Fitting a minibinder to cyclic pyranopterin monophosphate synthase

The surface this binder covers centres on a helix whose exposed leucine, isoleucine and methionine lie among charged residues, flanked by a lysine-rich loop and a short strand. It belongs to cyclic pyranopterin monophosphate synthase from diatoms (Bacillariophyta). All structures and binding outcomes here are computed, not measured.

Target sequence: MVDVGNKQATRRIAKARSVVVFPPEVLSAFELTKKDMIGPKGPIFETAKLAGIMGAKRTSDLIPLCHPLPLDRVKIDIQLVGNNAIIECECRVTHKTGVEMEALTGASIAALTIYDMVKAVSHRVEIGKTALVSKSGGKSDFVQN

Starting binder, 63 residues: ESAYERAAARIVDKMGDVPAGNIDEARRVYEDFVRRARALKDAPPEEVEAVAEEYFRELNKLL

Here is the predicted structure of the unmutated complex.
């Protein structure tokens, strides 16, 4: 945990991405719509966004050295691209501390939720790369190409 | 995109604004909406939207 006593509160934004890779049997087992996959328990991507939002807001409960942050906004987008669900989690706060861990946690929990909702069909689902995509508002900005 | 998908997406997007202390109750609101809306899968879009507005009002109480 970084000492933030001398920092100014600024608008801090972080975005993380996670990728869930589906084998063919998953894509054939669920109803694919323009924006979601529909399973017996409801819309898979919307449910995963819910879980990711909860995860991001509870990051300090899971990551021992993270302090609670009063997040201004958590937004998760999930798109099916080919055989991949591409998850992006963006977190925003006005605070002395950034929200990189909250964004990563949100993306990760959304990925786990997709896995959970399709696992009855296949154990070959893979959670692939999970990484920070961008951050801004701190000492230095970051954008991954 | 069906009325059900639009309503679910609106509810989940609003949950991004819910304070952490209320997020468990907001989750229960979403889960209840999903159960009810699945029973309405053949209903006119207007009926699904009216049901969704009930749940938006419940979520607004949690902001």
């Amino acid at each position: 945990m970084v000492d933030v006593g001398n920092k100014q509160a600024t608008r801090r934004i972080a975005k993380a991405r996670s990728v869930v890779v589906f084998p063919p049997e998953v894509l054939s087992a669920f109803e694919l719509t323009k924006k979601d996959m529909i399973g017996p328990k409801g819309p898979i991507f919307e449910t995963a966004k819910l879980a990711g939002i909860m995860g991001a807001k509870r990051t300090s409960d899971l990551i021992p050295l993270c302090h609670p942050l009063p997040l201004d906004r958590v937004k998760i987008d999930i798109q099916l691209v080919g055989n991949n669900a591409i998850i992006e989690c963006e977190c925003r706060v006005t605070h002395k501390t950034g929200v990189e861990m909250e964004a990563l946690t949100g993306a990760s929990i959304a990925a786990l939720t997709i896995y959970d909702m399709v696992k009855a069909v296949s154990h070959r689902v893979e959670i692939g790369k999970t990484a920070l995509v961008s951050k801004s508002g701190g000492k230095s900005d970051f954008v991954q190409n | 995109e069906s009325a059900y998908e639009r309503a679910a997406a609106r509810i989940v997007d609003k949950m991004g604004d819910v304070p952490a202390g209320n997020i468990d109750e907001a989750r229960r609101v979403y889960e209840d909406f999903v159960r009810r809306a699945r029973a309405l899968k053949d209903a006119p879009p207007e009926e699904v939207e009216a049901v969704a507005e009930e749940y938006f009002r419940e979520l607004n109480k949690l902001l």

Each trial makes one or more replacements in the incumbent, the best binder so far.

Problem: What does I23L do in the binder's second helix?

Solution: Predicted affinity rises, and L23 is carried forward. Isoleucine rests against target M54 and K57, and leucine reaches R58 as well. Branching farther from the backbone may fit better against the methionine and the hydrocarbon stems of those basic residues.

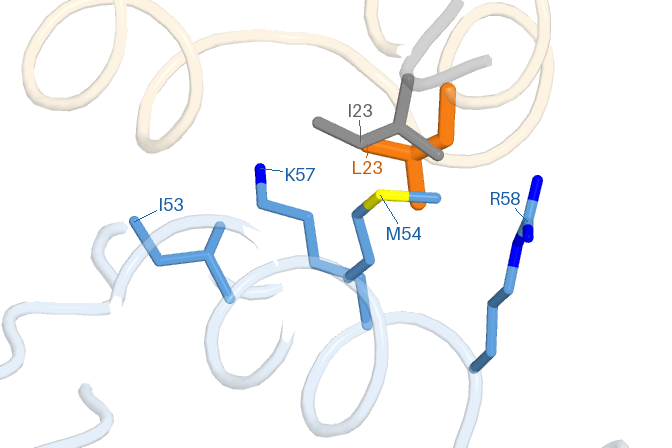
I23L near target M54, K57 and R58, with the old side chain gray, the new one orange and target residues blue. Dashes in these pictures mark polar contacts in a single prediction; some don't hold up in repeat predictions, and the text doesn't count them.

Problem: How does R27I, a turn along the same helix, fare?

Solution: The modelled interaction gets much weaker. Arginine lies against target M54, whereas the variant cannot be placed reliably. Although isoleucine is hydrophobic, covering this methionine may take a longer, more flexible chain.

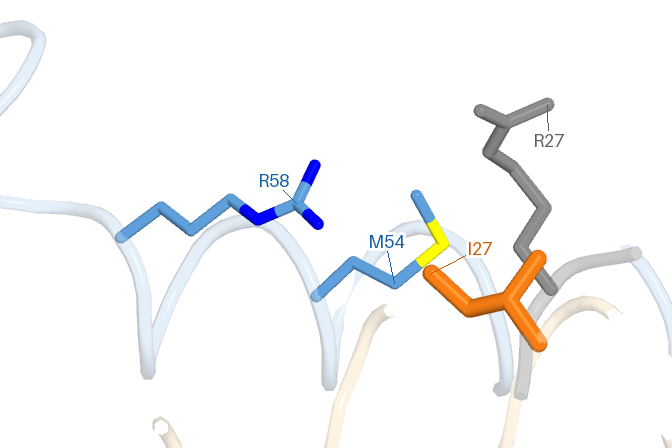
R27I beside target M54 and R58.

Problem: What happens when L23H puts a ring in the second helix?

Solution: Predicted affinity falls sharply. Leucine's fit against target M54, K57 and R58 gives way to an uncertain binding arrangement. A flat, polar histidine probably suits this greasy patch poorly.

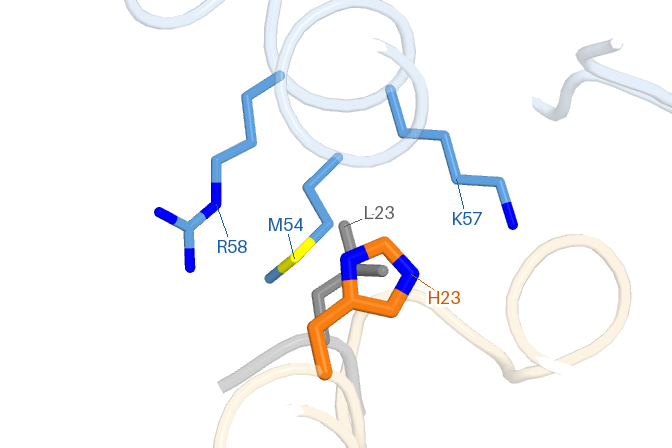
L23H with target M54, K57 and R58.

Problem: What does V18Y do in the loop between the binder's first two helices?

Solution: It is expected to reduce affinity. Either residue hydrogen-bonds to target K57 through its backbone, so the ring adds no contact. Another backbone bond to K57 shifts from binder G16 to M15, and binder L23 leaves target M54, though neither change need be the cause.

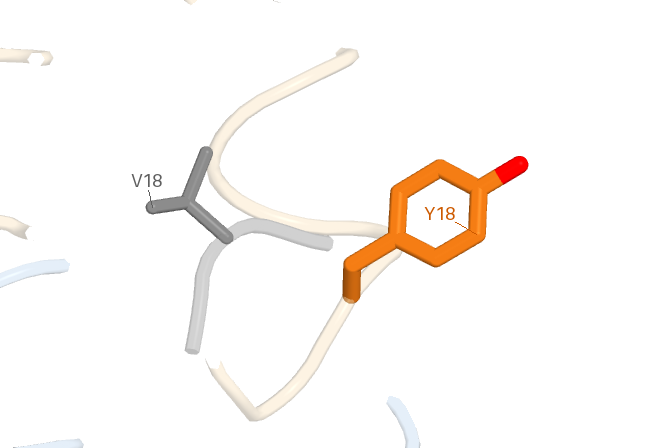
V18Y, with the old binder overlaid on the new pose.

Problem: How does Y4W/A8K/G16A/Y30R, spanning both interface helices, compare?

Solution: It comes out far behind in the prediction, with no dependable placement. In the incumbent, Y4 touches target P43, A8 grazes P43 and E46, G16 bonds to K57, and Y30 engages T47 and L50. Added bulk or positive charge could be responsible, but no replacement is isolated.

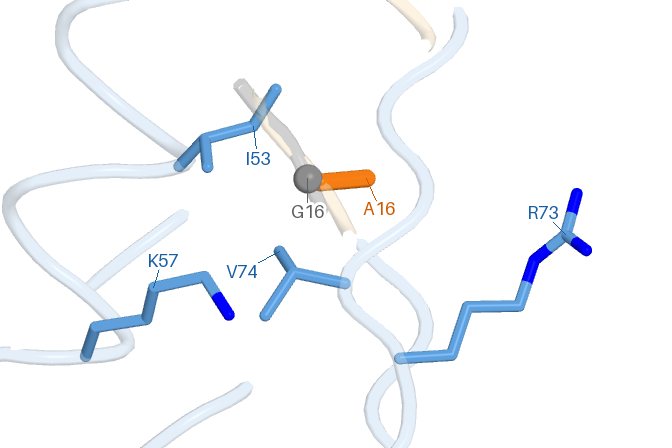
G16A among target I53, K57, R73 and V74.

Problem: What about V18Q, a polar option for the connecting loop?

Solution: Predicted affinity is about unchanged, so valine stays. The backbone bond to target K57 persists, and neighbouring contacts rearrange just as with tyrosine. Those shifts alone therefore cannot explain tyrosine's penalty.

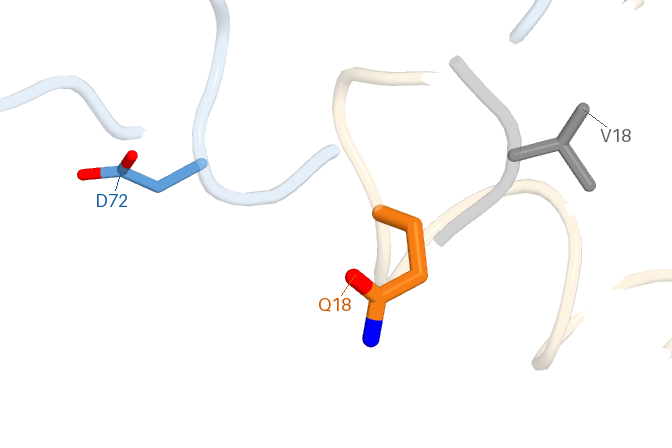
V18Q near target D72, with the old binder overlaid on the new pose.

Problem: What follows from E5F in the first helix?

Solution: The variant is expected to be a weaker binder. Glutamate hydrogen-bonds to target T33 and touches I38, while phenylalanine lies against K35, D36 and E46, charged company that may suit it poorly. Binder E1 also loses its salt bridge to target K35.

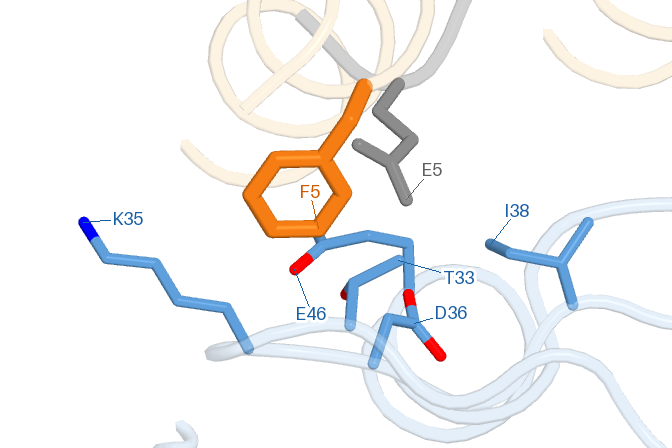
E5F amid target T33, K35, D36, I38 and E46.

Problem: What does G16E do near the end of the first helix?

Solution: The modelled interaction gets much stronger, and E16 joins the incumbent. It keeps glycine's backbone bond to target K57 and adds packing and a salt bridge with R73 on the target strand. Binder D13 and D17 give up their bridges to R73, while binder M15 gains a backbone bond to K57. A well-placed acid seems worth more than those it displaces.

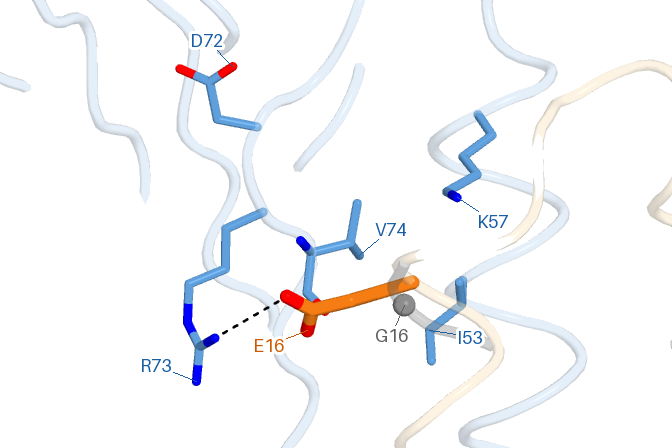
G16E with target I53, K57, D72, R73 and V74.

Problem: How does V12M fare midway along the first helix?

Solution: Predicted affinity falls steeply. Valine nestles against target E46, K49 and L50, but methionine misses L50. Binder M15 loses L50 too, and binder E5 and A9 lose packing, suggesting that the longer chain unseats the helix.

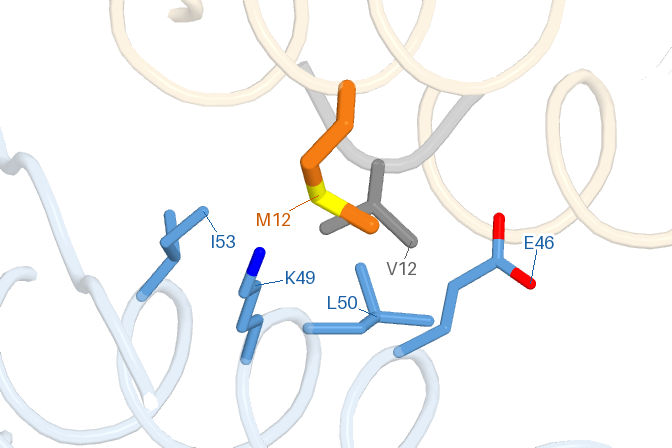
V12M facing target E46, K49, L50 and I53.

Problem: What comes of E5V/I11L/R27K/K41R, spread over both interface helices?

Solution: The set is expected to enhance affinity, and all four are kept. V5 retains target I38 but drops T33, which binder E1 now hydrogen-bonds. Unlike the lysine before it, R41 engages the target, forming a salt bridge to E31 and touching I38. K27 still covers target M54, and position 11 makes no lasting contact either way. R41 is a plausible contributor, but the credit cannot be divided.

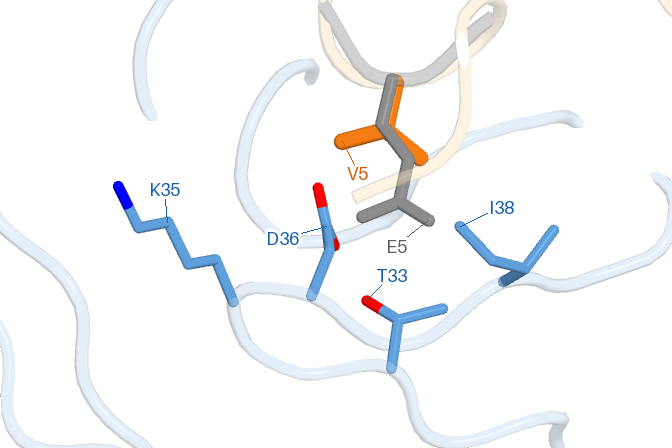
E5V beside target T33, K35, D36 and I38.

Problem: What does E1L/Y4H/M15G/D17Q do in and just before the first helix?

Solution: This is expected to be a far weaker binder, with no trustworthy bound structure. In the incumbent, E1 and Y4 hold the target loop, D17 brushes target K57, and M15 covers target L50, I53 and M54. Glycine removes that cover and tends to loosen helices, though any of the four replacements may contribute.

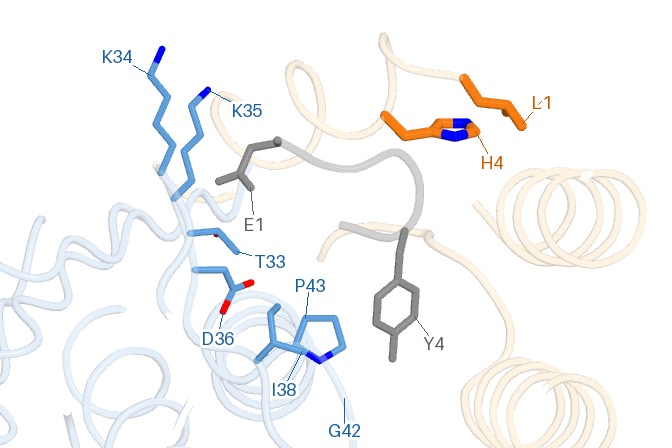
E1L/Y4H near target T33, K35 and P43, with the variant overlaid on the earlier pose.

Problem: Does A43E, in a binder loop beyond the second helix, matter?

Solution: It comes out ahead in the prediction and is retained. Neither alanine nor glutamate steadily touches the target. Elsewhere, binder Y4 gains target I38 and binder V5 gains target D36, so the effect appears indirect, by a route the contacts do not reveal.

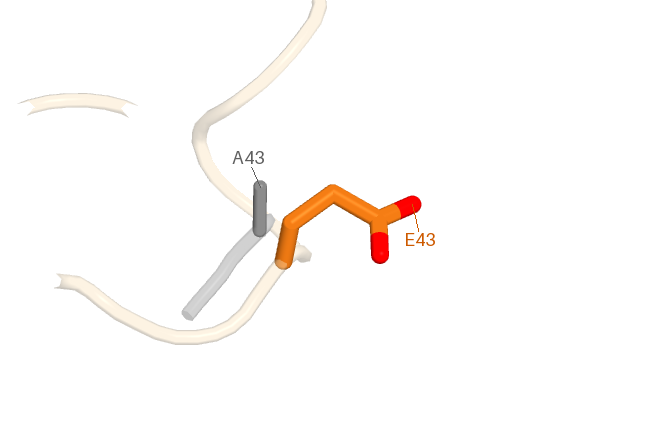
A43E on the binder.

Problem: What is the effect of E1T at the binder's amino terminus?

Solution: The modelled interaction gets weaker. Glutamate hydrogen-bonds to target T33 and the backbone of K34 and K35, whereas threonine bonds to target E31, which loses its salt bridge with binder R41. Binder Y4 and M15 also shed packing. Threonine may be too short to hold the loop in the same way.

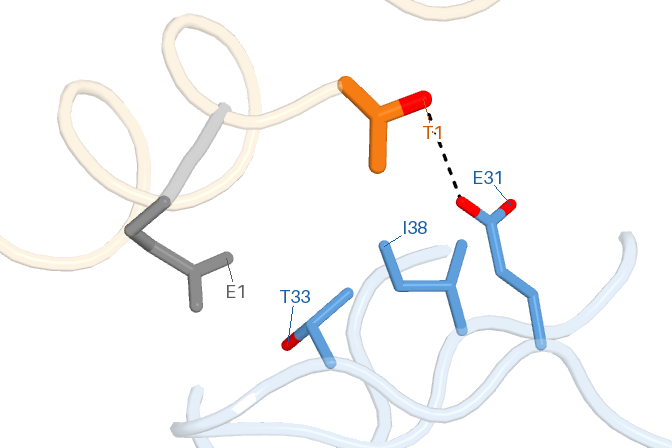
E1T near target E31, T33 and I38, with the old binder overlaid on the new pose.

Problem: How does V5L, one extra carbon in the first helix, compare?

Solution: Predicted affinity falls. Leucine keeps target D36 but trades I38 for P43, and binder E1 loses its hydrogen bonds to the target loop. As with phenylalanine, a larger hydrophobic group seems to disturb this corner.

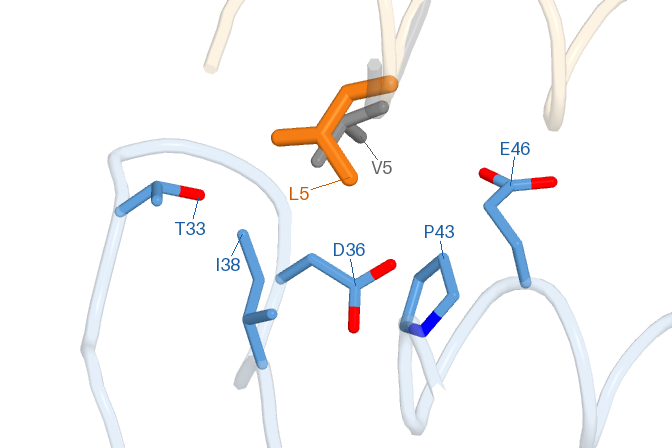
V5L among target T33, D36, I38 and P43.

Problem: What happens with E1K/E16L/V18I/Y30F, scattered across the binding face?

Solution: The combination is expected to reduce affinity greatly. K1 lets go of the target loop, L16 exchanges target R73 for I53 and V74, and I18 preserves the backbone bond to target K57. F30 still touches target T47 and L50 but lacks tyrosine's hydrogen bonds. Lost polar contacts probably matter, in unknown proportions.

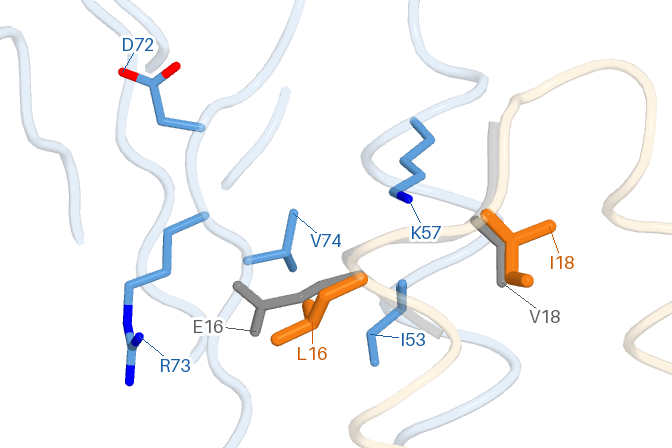
E16L/V18I with target I53, K57, R73 and V74.

Problem: What about V5E/A8V/E16G/Y30F, which includes two starting residues?

Solution: It comes out well behind in the prediction. E5 regains target T33 and V8 adds target P43, but G16 gives up target R73, F30 loses target T47, and binder E1 loses its hydrogen bonds. The result fits the earlier gain from G16E without singling out its reversal.

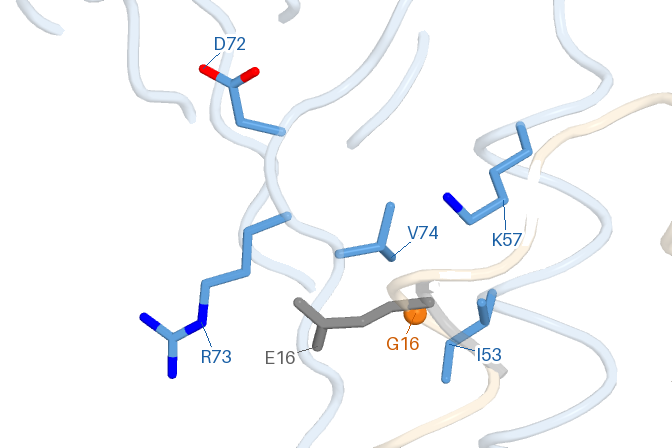
E16G beside target I53, K57, R73 and V74.

Problem: What does R38V do late in the second helix?

Solution: Predicted affinity falls, so arginine stays. It lies against target P40 and hydrogen-bonds to the backbone of G39 and P40, while valine only skims the proline. Binder E1, Y4 and V5 also lose loop contacts, suggesting that arginine helps seat this whole end.

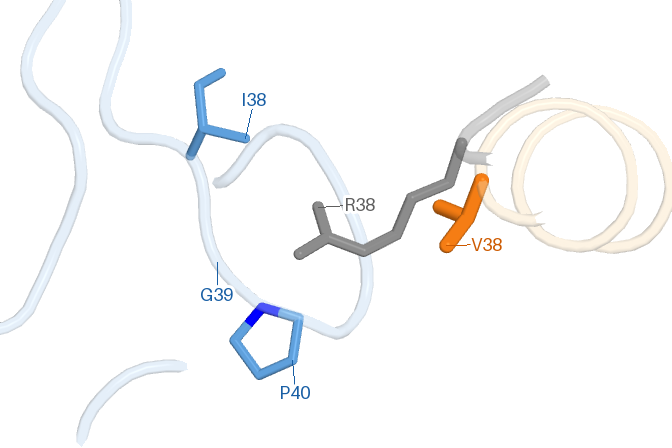
R38V near target I38, G39 and P40.

The best design carries E5V/I11L/G16E/I23L/R27K/K41R/A43E. It has a confidently modelled interface and is expected to be a much stronger binder than the start.

Final sequence: ESAYVRAAARLVDKMEDVPAGNLDEAKRVYEDFVRRARALRDEPPEEVEAVAEEYFRELNKLL

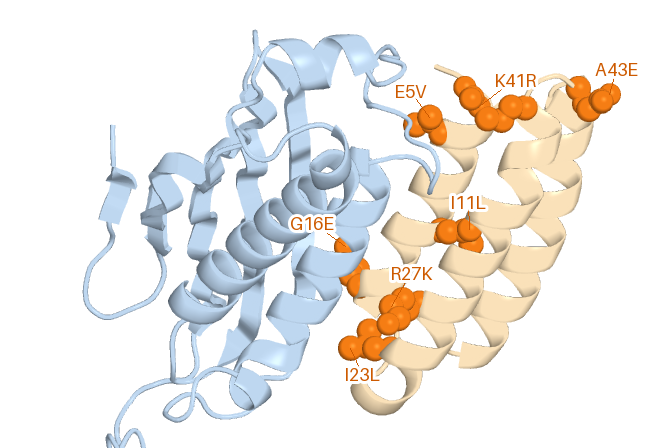
The final complex, with the target pale blue, the binder pale orange and side chains changed from the start as orange spheres.

Along the target helix, the predictions favor closely fitted hydrophobic packing: compact binder V12 against target L50, M15 across L50, I53 and M54, and L23 against M54, K57 and R58. A long, flexible lysine or arginine suits binder position 27, and Y30 offers a hydroxyl to target T47, although M15 and Y30 are only ever replaced in groups. At the target strand, glutamate at binder position 16, facing R73, gives the largest predicted gain.

At the target loop, the predictions favor long hydrogen-bonding side chains, binder E1 and R38, with a small V5 and, less certainly, R41 opposite target E31. They argue against bulky hydrophobic residues at binder positions 5 and 12, tyrosine at 18, histidine at 23, and short branched residues at 1, 27 and 38.